Researcher: The target is an anti-sigma factor antagonist from the PVC group, possibly a single domain of it: MALVLKVVESKPRVFMVSLTGKLDSATYPALEEKIDYLISEGGAKVITLDLAELEFISSMGVRVMFKAKKDLARTGGSLFLARVPPPVAKVLEIISALPSMRIFSSVEELDAYLAKMQKEPGGA

The starting antibody Fv, numbered sequentially along each chain, is: VH: EVQLQESGPGLVKPSETLSLTCTVSGFSVRHSRVSWVRQPPGKGLEWLGVMRSRGRTTYNSVFKSRLTISKDNSKNQVSLKLSSVTAADTAVYYCARDDFIIDALLYWGQGTLVTVSS VL: DIVLTQSPDSLAVSLGERATINCRASESVTVRDITVLHWFQQKPGQPPKLLIYRGSDRASGIPDRFSGSGSRTDFTLTISSLQAEDVAVYYCHQRFSEPGTFGGGTKVEIK

Predicted starting complex, target first:
């Protein structure tokens, strides 16, 4: 099964990337390329990965997420996760990725957080 | 502004190698995905292959044994080489790039005609 | 590779009438209601121009008379009221699975 990525720029330099399907050793390059585009061409400050429709994630998929977080941090940006399904959450827990990731249970929770960041510049 | 421009010889002899260069501006090939598509005269579009940001390539299986796509990040160029050409390789050759939001081939070069003839 | 079959190969339609173009994929290009099939218009001497992406979304600047529909393997491009400038060849294209592929094209002419 392929991985399908849908991008929405909700505010300038703030992107939501929705993942549908499987993020594994065959499909991770597509996500990697998309994130590279958003950072270099879109000037991304915030990228949120919406995982609600993600069926599976491998260790390679998690590595892409960590690399994206690091790349964004170099320019003061942030990587967030949203709507993590239980099978995916279990993989993140096993790999000890949960403490390193900011995860939102809903789009509304994310939007509220981003609104606070806009009012209080200098947040990490 | 995103622009792509194909360049190379308009005439190539049979059995030789067709070489084309796509020069881009308004974006970086280091962080983008550029595809090659061709169209024989009076016929439909044929996808040839793609150069990805990290240097991986995927080729149409019909052309895989003869096709090489490469890039030069410092010159902002993507190149196509098709070896052992015949008259069947006469076509207009396009390079094209995805729009990163809609994820579709929105940006196309004007195309360059390559004729394979003695 | 996913094969896209367009029908008809050519179509003659009176000005102001509806034109309907079909594209059938050898495998589904839709997952969880997300379609990765696109439509292009090509006029003589020009590169292809994106009309519809992801099955039904119009690209910027594309008139309302163009619409796309369908899912999984069966897709339709509709021109609700044909204009003289719509005389062109129309292609469907998928990038759901690599390698990306094009349909054979449908030539639309004025009757």
């Amino acid at each position: 099964m392929a991985l399908v990525l849908k991008v929405v720029e909700s505010k300038p330099r703030v992107f939501m990337v929705s993942l549908t399907g499987k993020l594994d050793s065959a499909t991770y390059p597509a996500l990697e390329e998309k994130i590279d585009y958003l950072i270099s061409e879109g000037g991304a400050k915030v990228i949120t990965l919406d995982l609600a429709e993600l069926e599976f994630i491998s260790s390679m998929g998690v590595r892409v997420m960590f690399k994206a977080k690091k790349d964004l941090a170099r320019t003061g940006g942030s990587l967030f996760l949203a709507r993590v399904p239980p099978p995916v959450a279990k993989v993140l827990e096993i790999i000890s990725a949960l403490p390193s990731m900011r995860i939102f249970s809903s789009v509304e929770e994310l939007d509220a957080y981003l609104a606070k960041m806009q009012k209080e510049p200098g947040g990490a | 502004e995103v622009q792509l421009q194909e360049s190379g010889p308009g005439l190539v002899k049979p059995s030789e190698t067709l070489s084309l260069t796509c020069t881009v501006s308004g974006f970086s090939v280091r962080h983008s995905r550029v595809s090659w598509v061709r169209q024989p005269p009076g016929k439909g579009l044929e996808w040839l292959g793609v150069m990805r940001s990290r240097g991986r390539t995927t080729y149409n299986s019909v052309f895989k044994s003869r096709l090489t796509i490469s890039k030069d990040n410092s010159k902002n160029q993507v190149s196509l080489k098709l070896s052992s050409v015949t008259a069947a390789d006469t076509a207009v050759y396009y390079c094209a790039r995805d729009d990163f939001i809609i994820d579709a081939l929105l940006y196309w070069g004007q195309g360059t005609l390559v004729t394979v003839s003695s | 590779d996913i094969v896209l079959t367009q029908s008809p190969d050519s179509l003659a339609v009176s000005l102001g009438e509806r034109a309907t173009i079909n594209c059938r994929a050898s495998e589904s290009v839709t997952v969880r209601d997300i379609t990765v099939l696109h439509w292009f218009q090509q006029k003589p001497g020009q590169p292809p121009k994106l009309l519809i992406y992801r099955g039904s979304d119009r690209a910027s600047g594309i008139p309302d008379r163009f619409s796309g529909s369908g899912s999984r393997t069966d897709f339709t491009l509709t021109i609700s009221s044909l204009q003289a400038e719509d005389v062109a060849v129309y292609y469907c294209h998928q990038r759901f699975s690599e390698p990306g592929t094009f349909g054979g094209g449908t030539k639309v002419e004025i009757k």

Where does it sit?

Modeller: All structures and outcomes here are computed, not measured. Antibody residues carry VH or VL; the rest are the target's. VH covers a helical face bearing Glu32, Glu33, Lys34, Asp36, Tyr37, Ser40 and Glu41. VL covers strand residues Val4, Lys6 and Thr20, the N-terminus, and the loop residues Glu53 and Glu55.

Researcher: The first trial changes VH arginine 97 to proline in CDR-H3, where the arginine grazes Tyr37. What happens?

Modeller: It is predicted to destabilize the complex severely, and no reliable pose emerges. So light a contact hardly explains that; proline may distort the base of the loop.

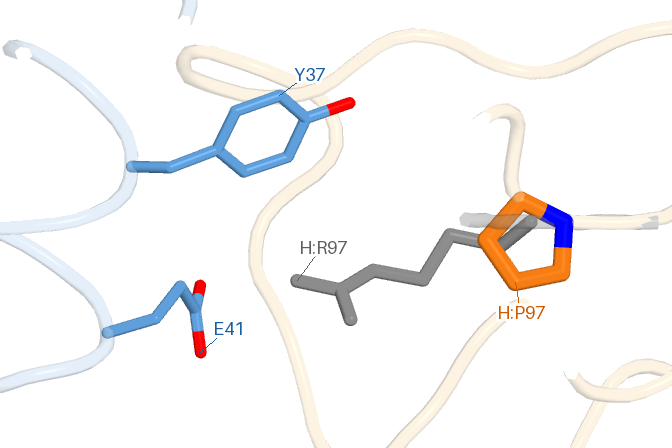
VH arginine 97 to proline, laid onto the earlier pose near Tyr37 and Glu41, with old side chains gray, new ones orange and target residues blue. Only one of the repeated predictions is pictured each time, with dashes for its possible hydrogen bonds; some don't hold up in repeat predictions, and the text doesn't count them.

Researcher: What about VH serine 28 to isoleucine, arginine 54 to tyrosine, arginine 56 to glycine and arginine 97 to glycine? VH Ser28's backbone hydrogen-bonds to Glu41, and VH Arg54 pairs with Glu32 and Asp36 near Lys67. VH Arg56 brushes Pro29, and VH Arg97 brushes Tyr37.

Modeller: The set scores far below the starting design and has no dependable pose. Stripping positive charge opposite an acidic helix is a plausible cause, but no single substitution can be blamed.

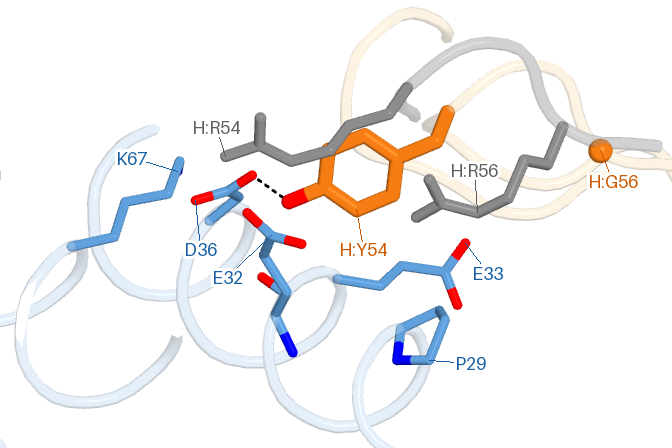
VH arginine 54 to tyrosine and arginine 56 to glycine, with Pro29, Glu32, Glu33, Asp36 and Lys67.

Researcher: Next come VH arginine 52 to lysine and serine 53 to alanine, with VL valine 31 to arginine and glycine 100 to histidine. VH Arg52 forms a salt bridge with Glu33, and VH Ser53 skims Glu33 and Asp36. VL Val31 rests on Met1, Val4 and Thr20, while VL Gly100 has no lasting contact.

Modeller: Together they are predicted to stabilize the complex, giving a new working design. VH Lys52 only grazes Glu33, but VH Ala53 packs there and hydrogen-bonds through its backbone. VL Arg31 retains Val4 and Thr20, bonds to Met1's backbone and pairs with Glu55. VL His100 stays clear. The added polar contacts may help, though the credit cannot be divided.

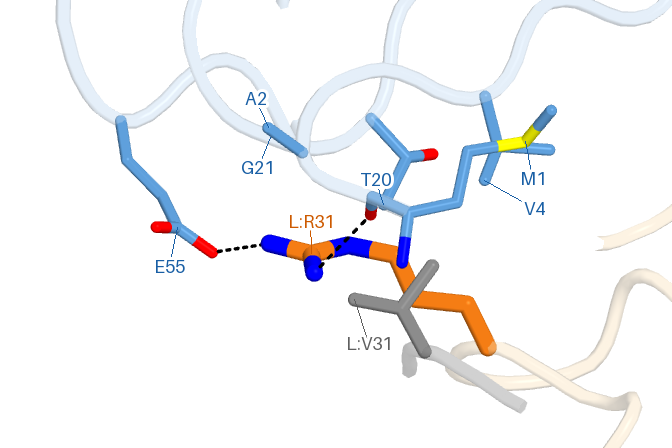
VL valine 31 to arginine, with Met1, Ala2, Val4, Thr20, Gly21 and Glu55.

Researcher: Then VH arginine 54 to proline and arginine 97 to serine, with VL arginine 54 to asparagine and phenylalanine 96 to leucine? VH Arg54 pairs with Glu32, and VH Arg97 now packs against and hydrogen-bonds to Tyr37. VL Arg54 lies on Lys6, and VL Phe96 on Met1.

Modeller: That is predicted to be very damaging, leaving no trustworthy pose. Several contacts are disturbed at once, and proline may also strain CDR-H2.

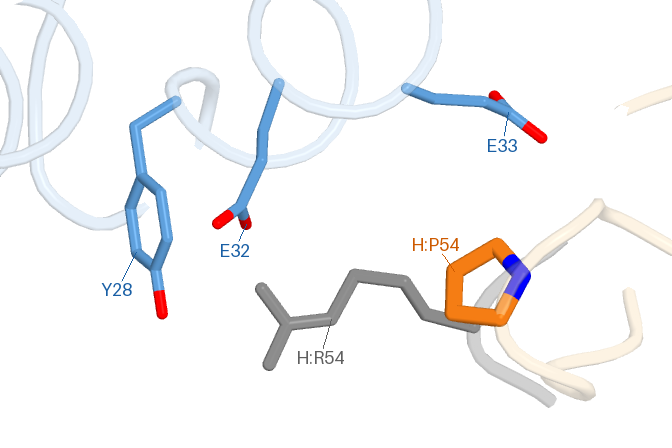
VH arginine 54 to proline, with Tyr28, Glu32 and Glu33.

Researcher: How about VH arginine 97 to methionine and aspartate 103 to tyrosine? The arginine holds Tyr37, and the aspartate forms a salt bridge with Lys34.

Modeller: The pair scores far below the working design, again without a credible pose. Methionine cannot reproduce arginine's hydrogen bonding, and tyrosine has no charge to offer Lys34. Either loss could matter.

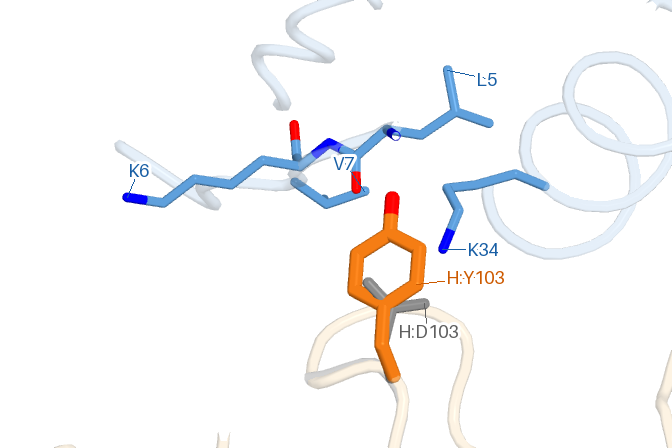
VH aspartate 103 to tyrosine, laid onto the earlier pose, with Leu5, Lys6, Val7 and Lys34.

Researcher: Take VL arginine 54 to serine alone. This CDR-L2 arginine lies against Lys6, close to its like charge.

Modeller: The substitution is predicted to be harmful. Serine makes no persistent contact, suggesting that the long side chain's packing outweighs any repulsion.

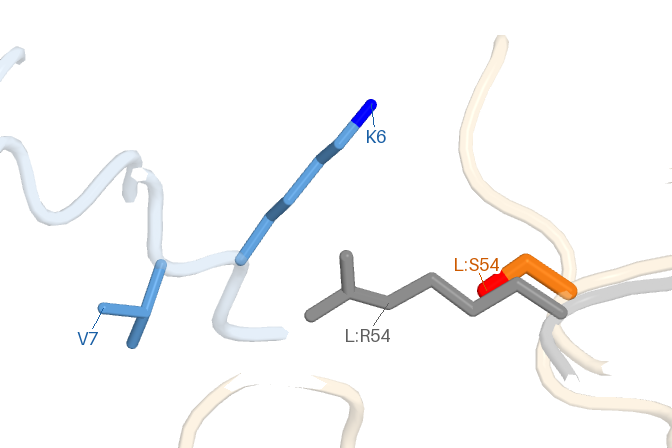
VL arginine 54 to serine, with Lys6 and Val7.

Researcher: And VL arginine 54 to asparagine, at that same contact with Lys6?

Modeller: It also scores below the working design. Asparagine loses touch with the target too, so reach probably matters here. VL Arg54 stays.

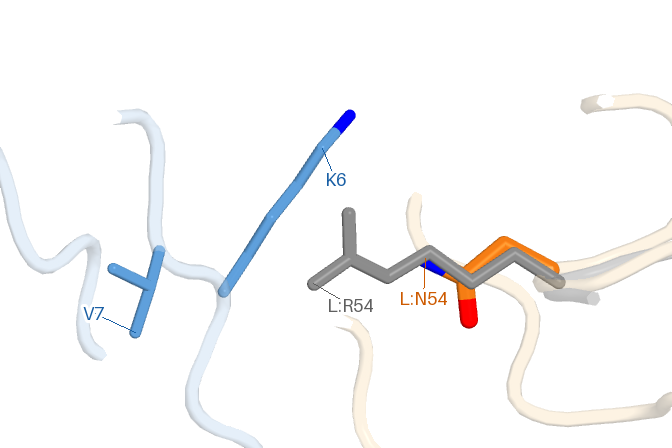
VL arginine 54 to asparagine, with Lys6 and Val7.

Researcher: Now VH serine 32 to asparagine and VL arginine 31 to leucine. The serine grazes Tyr37; the arginine touches Val4, Thr20, Glu55 and Met1's backbone.

Modeller: They are predicted to be tolerated, with no gain, so neither is kept. VL Leu31 preserves the packing on Val4 and Thr20 without the polar bonds. VH Asn32 settles on Tyr37 as VH Arg97 loses that packing, and CDR-H1 gains hydrogen bonds to Ser40 and Glu41. Either the Glu55 salt bridge is dispensable or these gains offset it.

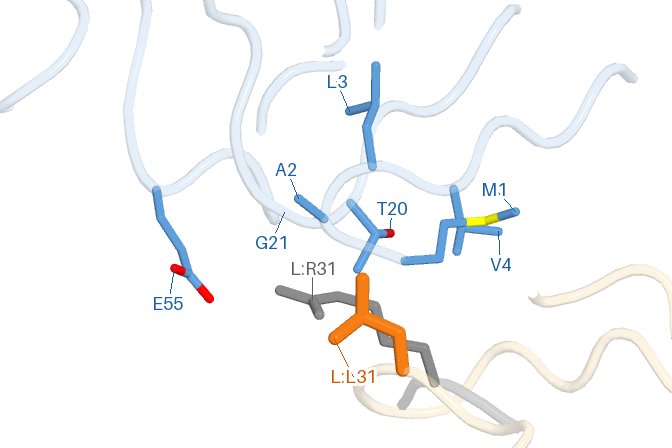
VL arginine 31 to leucine, with Met1, Ala2, Val4, Thr20 and Glu55.

Researcher: What of VH alanine 53 to serine and VL phenylalanine 96 to glutamine? The alanine packs and bonds at Glu33, and the phenylalanine rests on Met1.

Modeller: These are predicted to destabilize the complex. VH Ser53 adds a hydrogen bond to Glu33, but VL Gln96 loses contact and VL Ile34 slips off Lys6. Lost nonpolar packing may cost more than the bond returns.

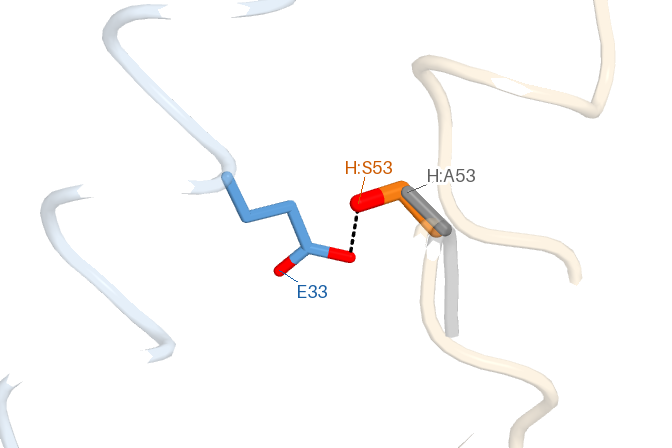
VH alanine 53 to serine, with Glu33.

Researcher: Next are VH histidine 31 to tyrosine and aspartate 99 to asparagine. The histidine sits on Ser40, and the aspartate has no stable contact.

Modeller: This combination is predicted to be advantageous and becomes the working design. VH Tyr31 spans Ser40 and Glu41, VH Asn99 brushes Tyr37, and VH Arg97 gains a salt bridge with Glu41. A larger ring and less negative charge near an acidic helix could both contribute.

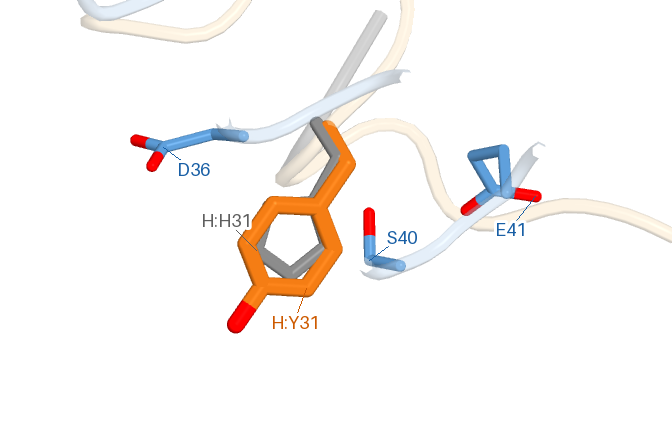
VH histidine 31 to tyrosine, with Asp36, Ser40 and Glu41.

Researcher: Consider VH serine 32 to glycine and alanine 53 to isoleucine, with VL arginine 32 to tyrosine and isoleucine 34 to phenylalanine. VH Ser32 skims Tyr37 and Glu41, and VH Ala53 holds Glu33. VL Arg32 pairs with Glu53, and VL Ile34 covers Val4 and Lys6.

Modeller: The variant scores below the working design. VH Gly32 loses contact, while VH Ile53 extends to Tyr37 and VL Phe34 to Leu5. VL Tyr32 trades the salt bridge for packing on Thr20 and a hydrogen bond to Glu55. VH Ser28 releases Glu41, and VL Arg54 releases Lys6 and Val7's backbone, so the extra bulk may displace useful neighbours.

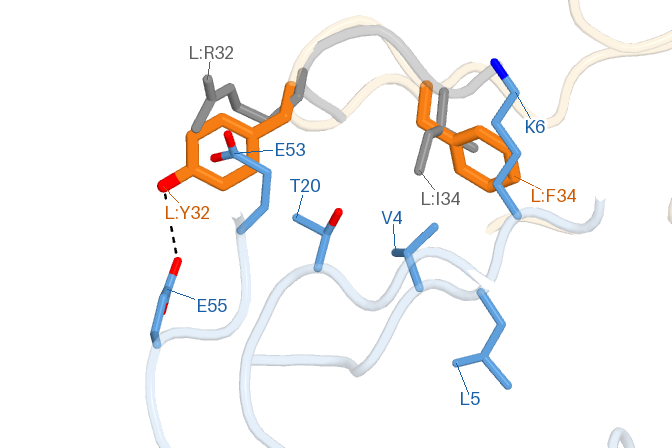
VL isoleucine 34 to phenylalanine and arginine 32 to tyrosine, with Val4, Leu5, Lys6, Thr20, Glu53 and Glu55.

Researcher: And VH phenylalanine 27 to tyrosine with isoleucine 101 to leucine? The former grazes Glu41; the latter lies on Phe15.

Modeller: The predicted effect is harmful. VH Tyr27 packs against Glu41 and VH Leu101 adds Val7, but packing disappears between VH Tyr31 and Glu41, VH Arg97 and Tyr37, and VH Phe100 and Glu33. The new contacts seem a poor exchange.

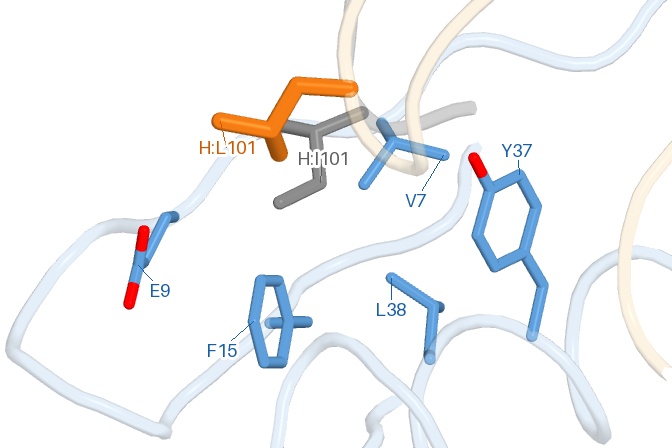
VH isoleucine 101 to leucine, with Val7, Glu9, Phe15, Tyr37 and Leu38.

Researcher: What about VH tyrosine 31 to isoleucine alone, where the ring spans Ser40 and Glu41?

Modeller: It scores far below the working design. Isoleucine keeps only Glu41, which loses its bonds to VH Ser28 and VH Arg97. VH Phe100 shifts from Glu33 toward Leu38 and Gly42. The ring may help hold both loops in register along the helix.

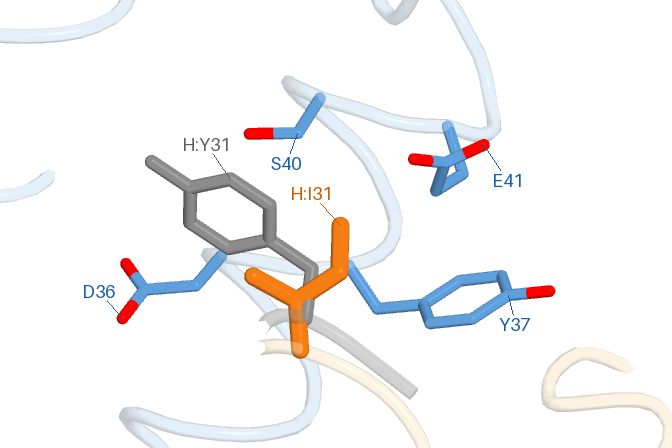
VH tyrosine 31 to isoleucine, with Asp36, Tyr37, Ser40 and Glu41.

Researcher: Then VH phenylalanine 100 to leucine? It lies against Glu33, Lys34 and Tyr37, with backbone hydrogen bonds to Lys34 and Tyr37.

Modeller: Leucine is predicted to be helpful and joins the working design. It keeps that packing and the Lys34 bond, though not the Tyr37 bond. Neighbouring VH Ile101 now reaches Tyr37 and Leu38, perhaps because the smaller side chain lets the loop settle closer.

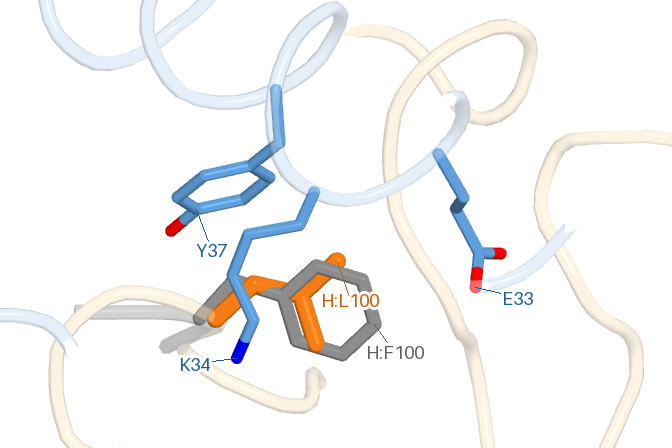
VH phenylalanine 100 to leucine, with Glu33, Lys34 and Tyr37.

Researcher: How do VL isoleucine 34 to valine and proline 99 to valine fare? The isoleucine covers Val4 and Lys6; the proline has no regular contact.

Modeller: They are predicted to be harmless but bring no improvement, and are not kept. VL Val34 preserves the packing, so a shorter branched side chain seems sufficient. VL Val99 stays off the target.

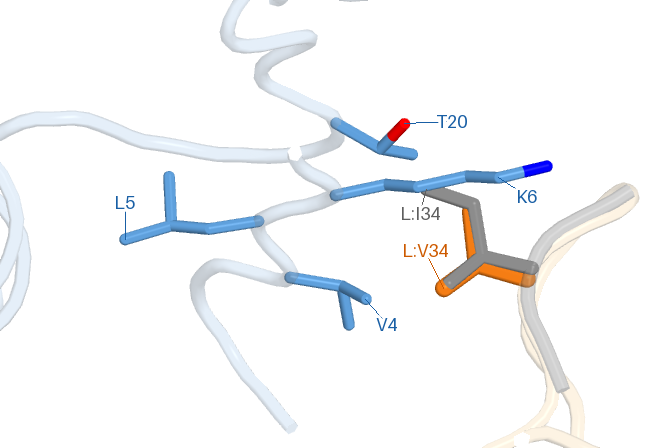
VL isoleucine 34 to valine, with Val4, Leu5, Lys6 and Thr20.

Researcher: And VL isoleucine 34 to valine with VH aspartate 98 to glutamate? The isoleucine again covers Val4 and Lys6, and the aspartate grazes Tyr37.

Modeller: This scores level with the working design, which stands. Both replacements keep their predecessors' contacts, although VH Ile101 leaves Tyr37. Their similar chemistry probably explains the small consequence.

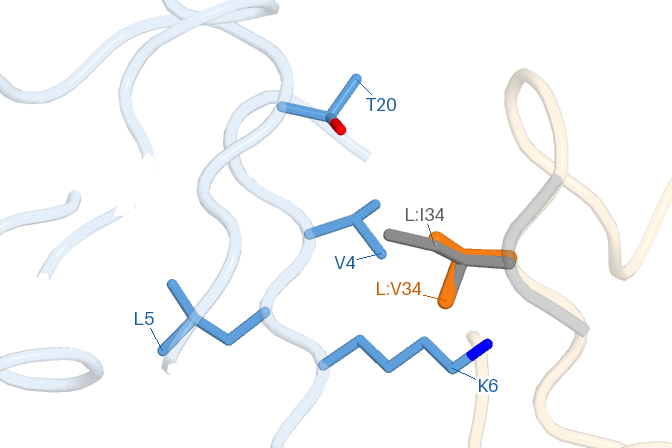
VL isoleucine 34 to valine, with the target's Val4, Leu5, Lys6 and Thr20.

Researcher: What about VL glutamate 98 to lysine with proline 99 to valine? Neither CDR-L3 residue touches the target consistently.

Modeller: Both together are predicted to be tolerated, without benefit, and are left out. Neither makes a lasting contact, which is probably why even a charge reversal matters little.

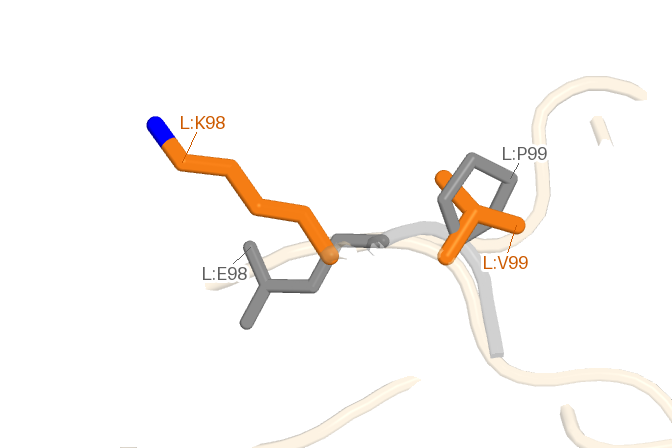
VL glutamate 98 to lysine and proline 99 to valine, with no target residue near enough to show.

Researcher: Which design comes out best overall?

Modeller: The one carrying VH Tyr31, Lys52, Ala53, Asn99 and Leu100 with VL Arg31 and His100. It scores far above the start, with a confidently predicted interface. Its sequences are: VH: EVQLQESGPGLVKPSETLSLTCTVSGFSVRYSRVSWVRQPPGKGLEWLGVMKARGRTTYNSVFKSRLTISKDNSKNQVSLKLSSVTAADTAVYYCARDNLIIDALLYWGQGTLVTVSS VL: DIVLTQSPDSLAVSLGERATINCRASESVTRRDITVLHWFQQKPGQPPKLLIYRGSDRASGIPDRFSGSGSRTDFTLTISSLQAEDVAVYYCHQRFSEPHTFGGGTKVEIK

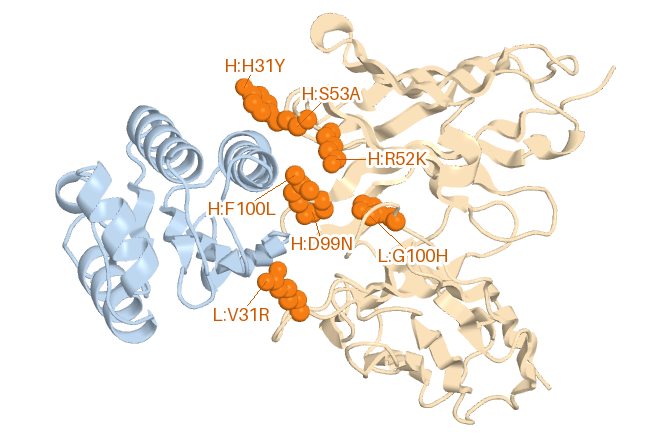
The final complex, with the target pale blue, the binder pale orange and side chains that differ from the start as orange spheres.

Researcher: So what does this target want from a binder?

Modeller: On the helix, the predictions favor complementary charges around a snug nonpolar loop. VH Arg33 meets Glu33, VH Arg54 meets Glu32, VH Arg97 meets Tyr37 and Glu41, and VH Asp103 meets Lys34, though these charges are not tested individually by conservative substitutions. VH position 31 favors tyrosine over Ser40 and Glu41. Leucine outdoes phenylalanine at VH position 100, beside VH Ile101 on Phe15, Tyr37 and Leu38.

On the strands and nearby loops, they favor a long arginine at VL position 54 against Lys6, isoleucine or valine at VL position 34, and a side chain covering Val4 and Thr20 at VL position 31. VL Arg32 pairs with Glu53, and VL Phe96 supplies nonpolar packing.

They argue against shortening VL Arg54, putting isoleucine at VH position 31, or adding bulk that dislodges existing contacts. They also caution against replacing VH Arg97: every variant lacking it loses its predicted pose, although only proline is tried alone.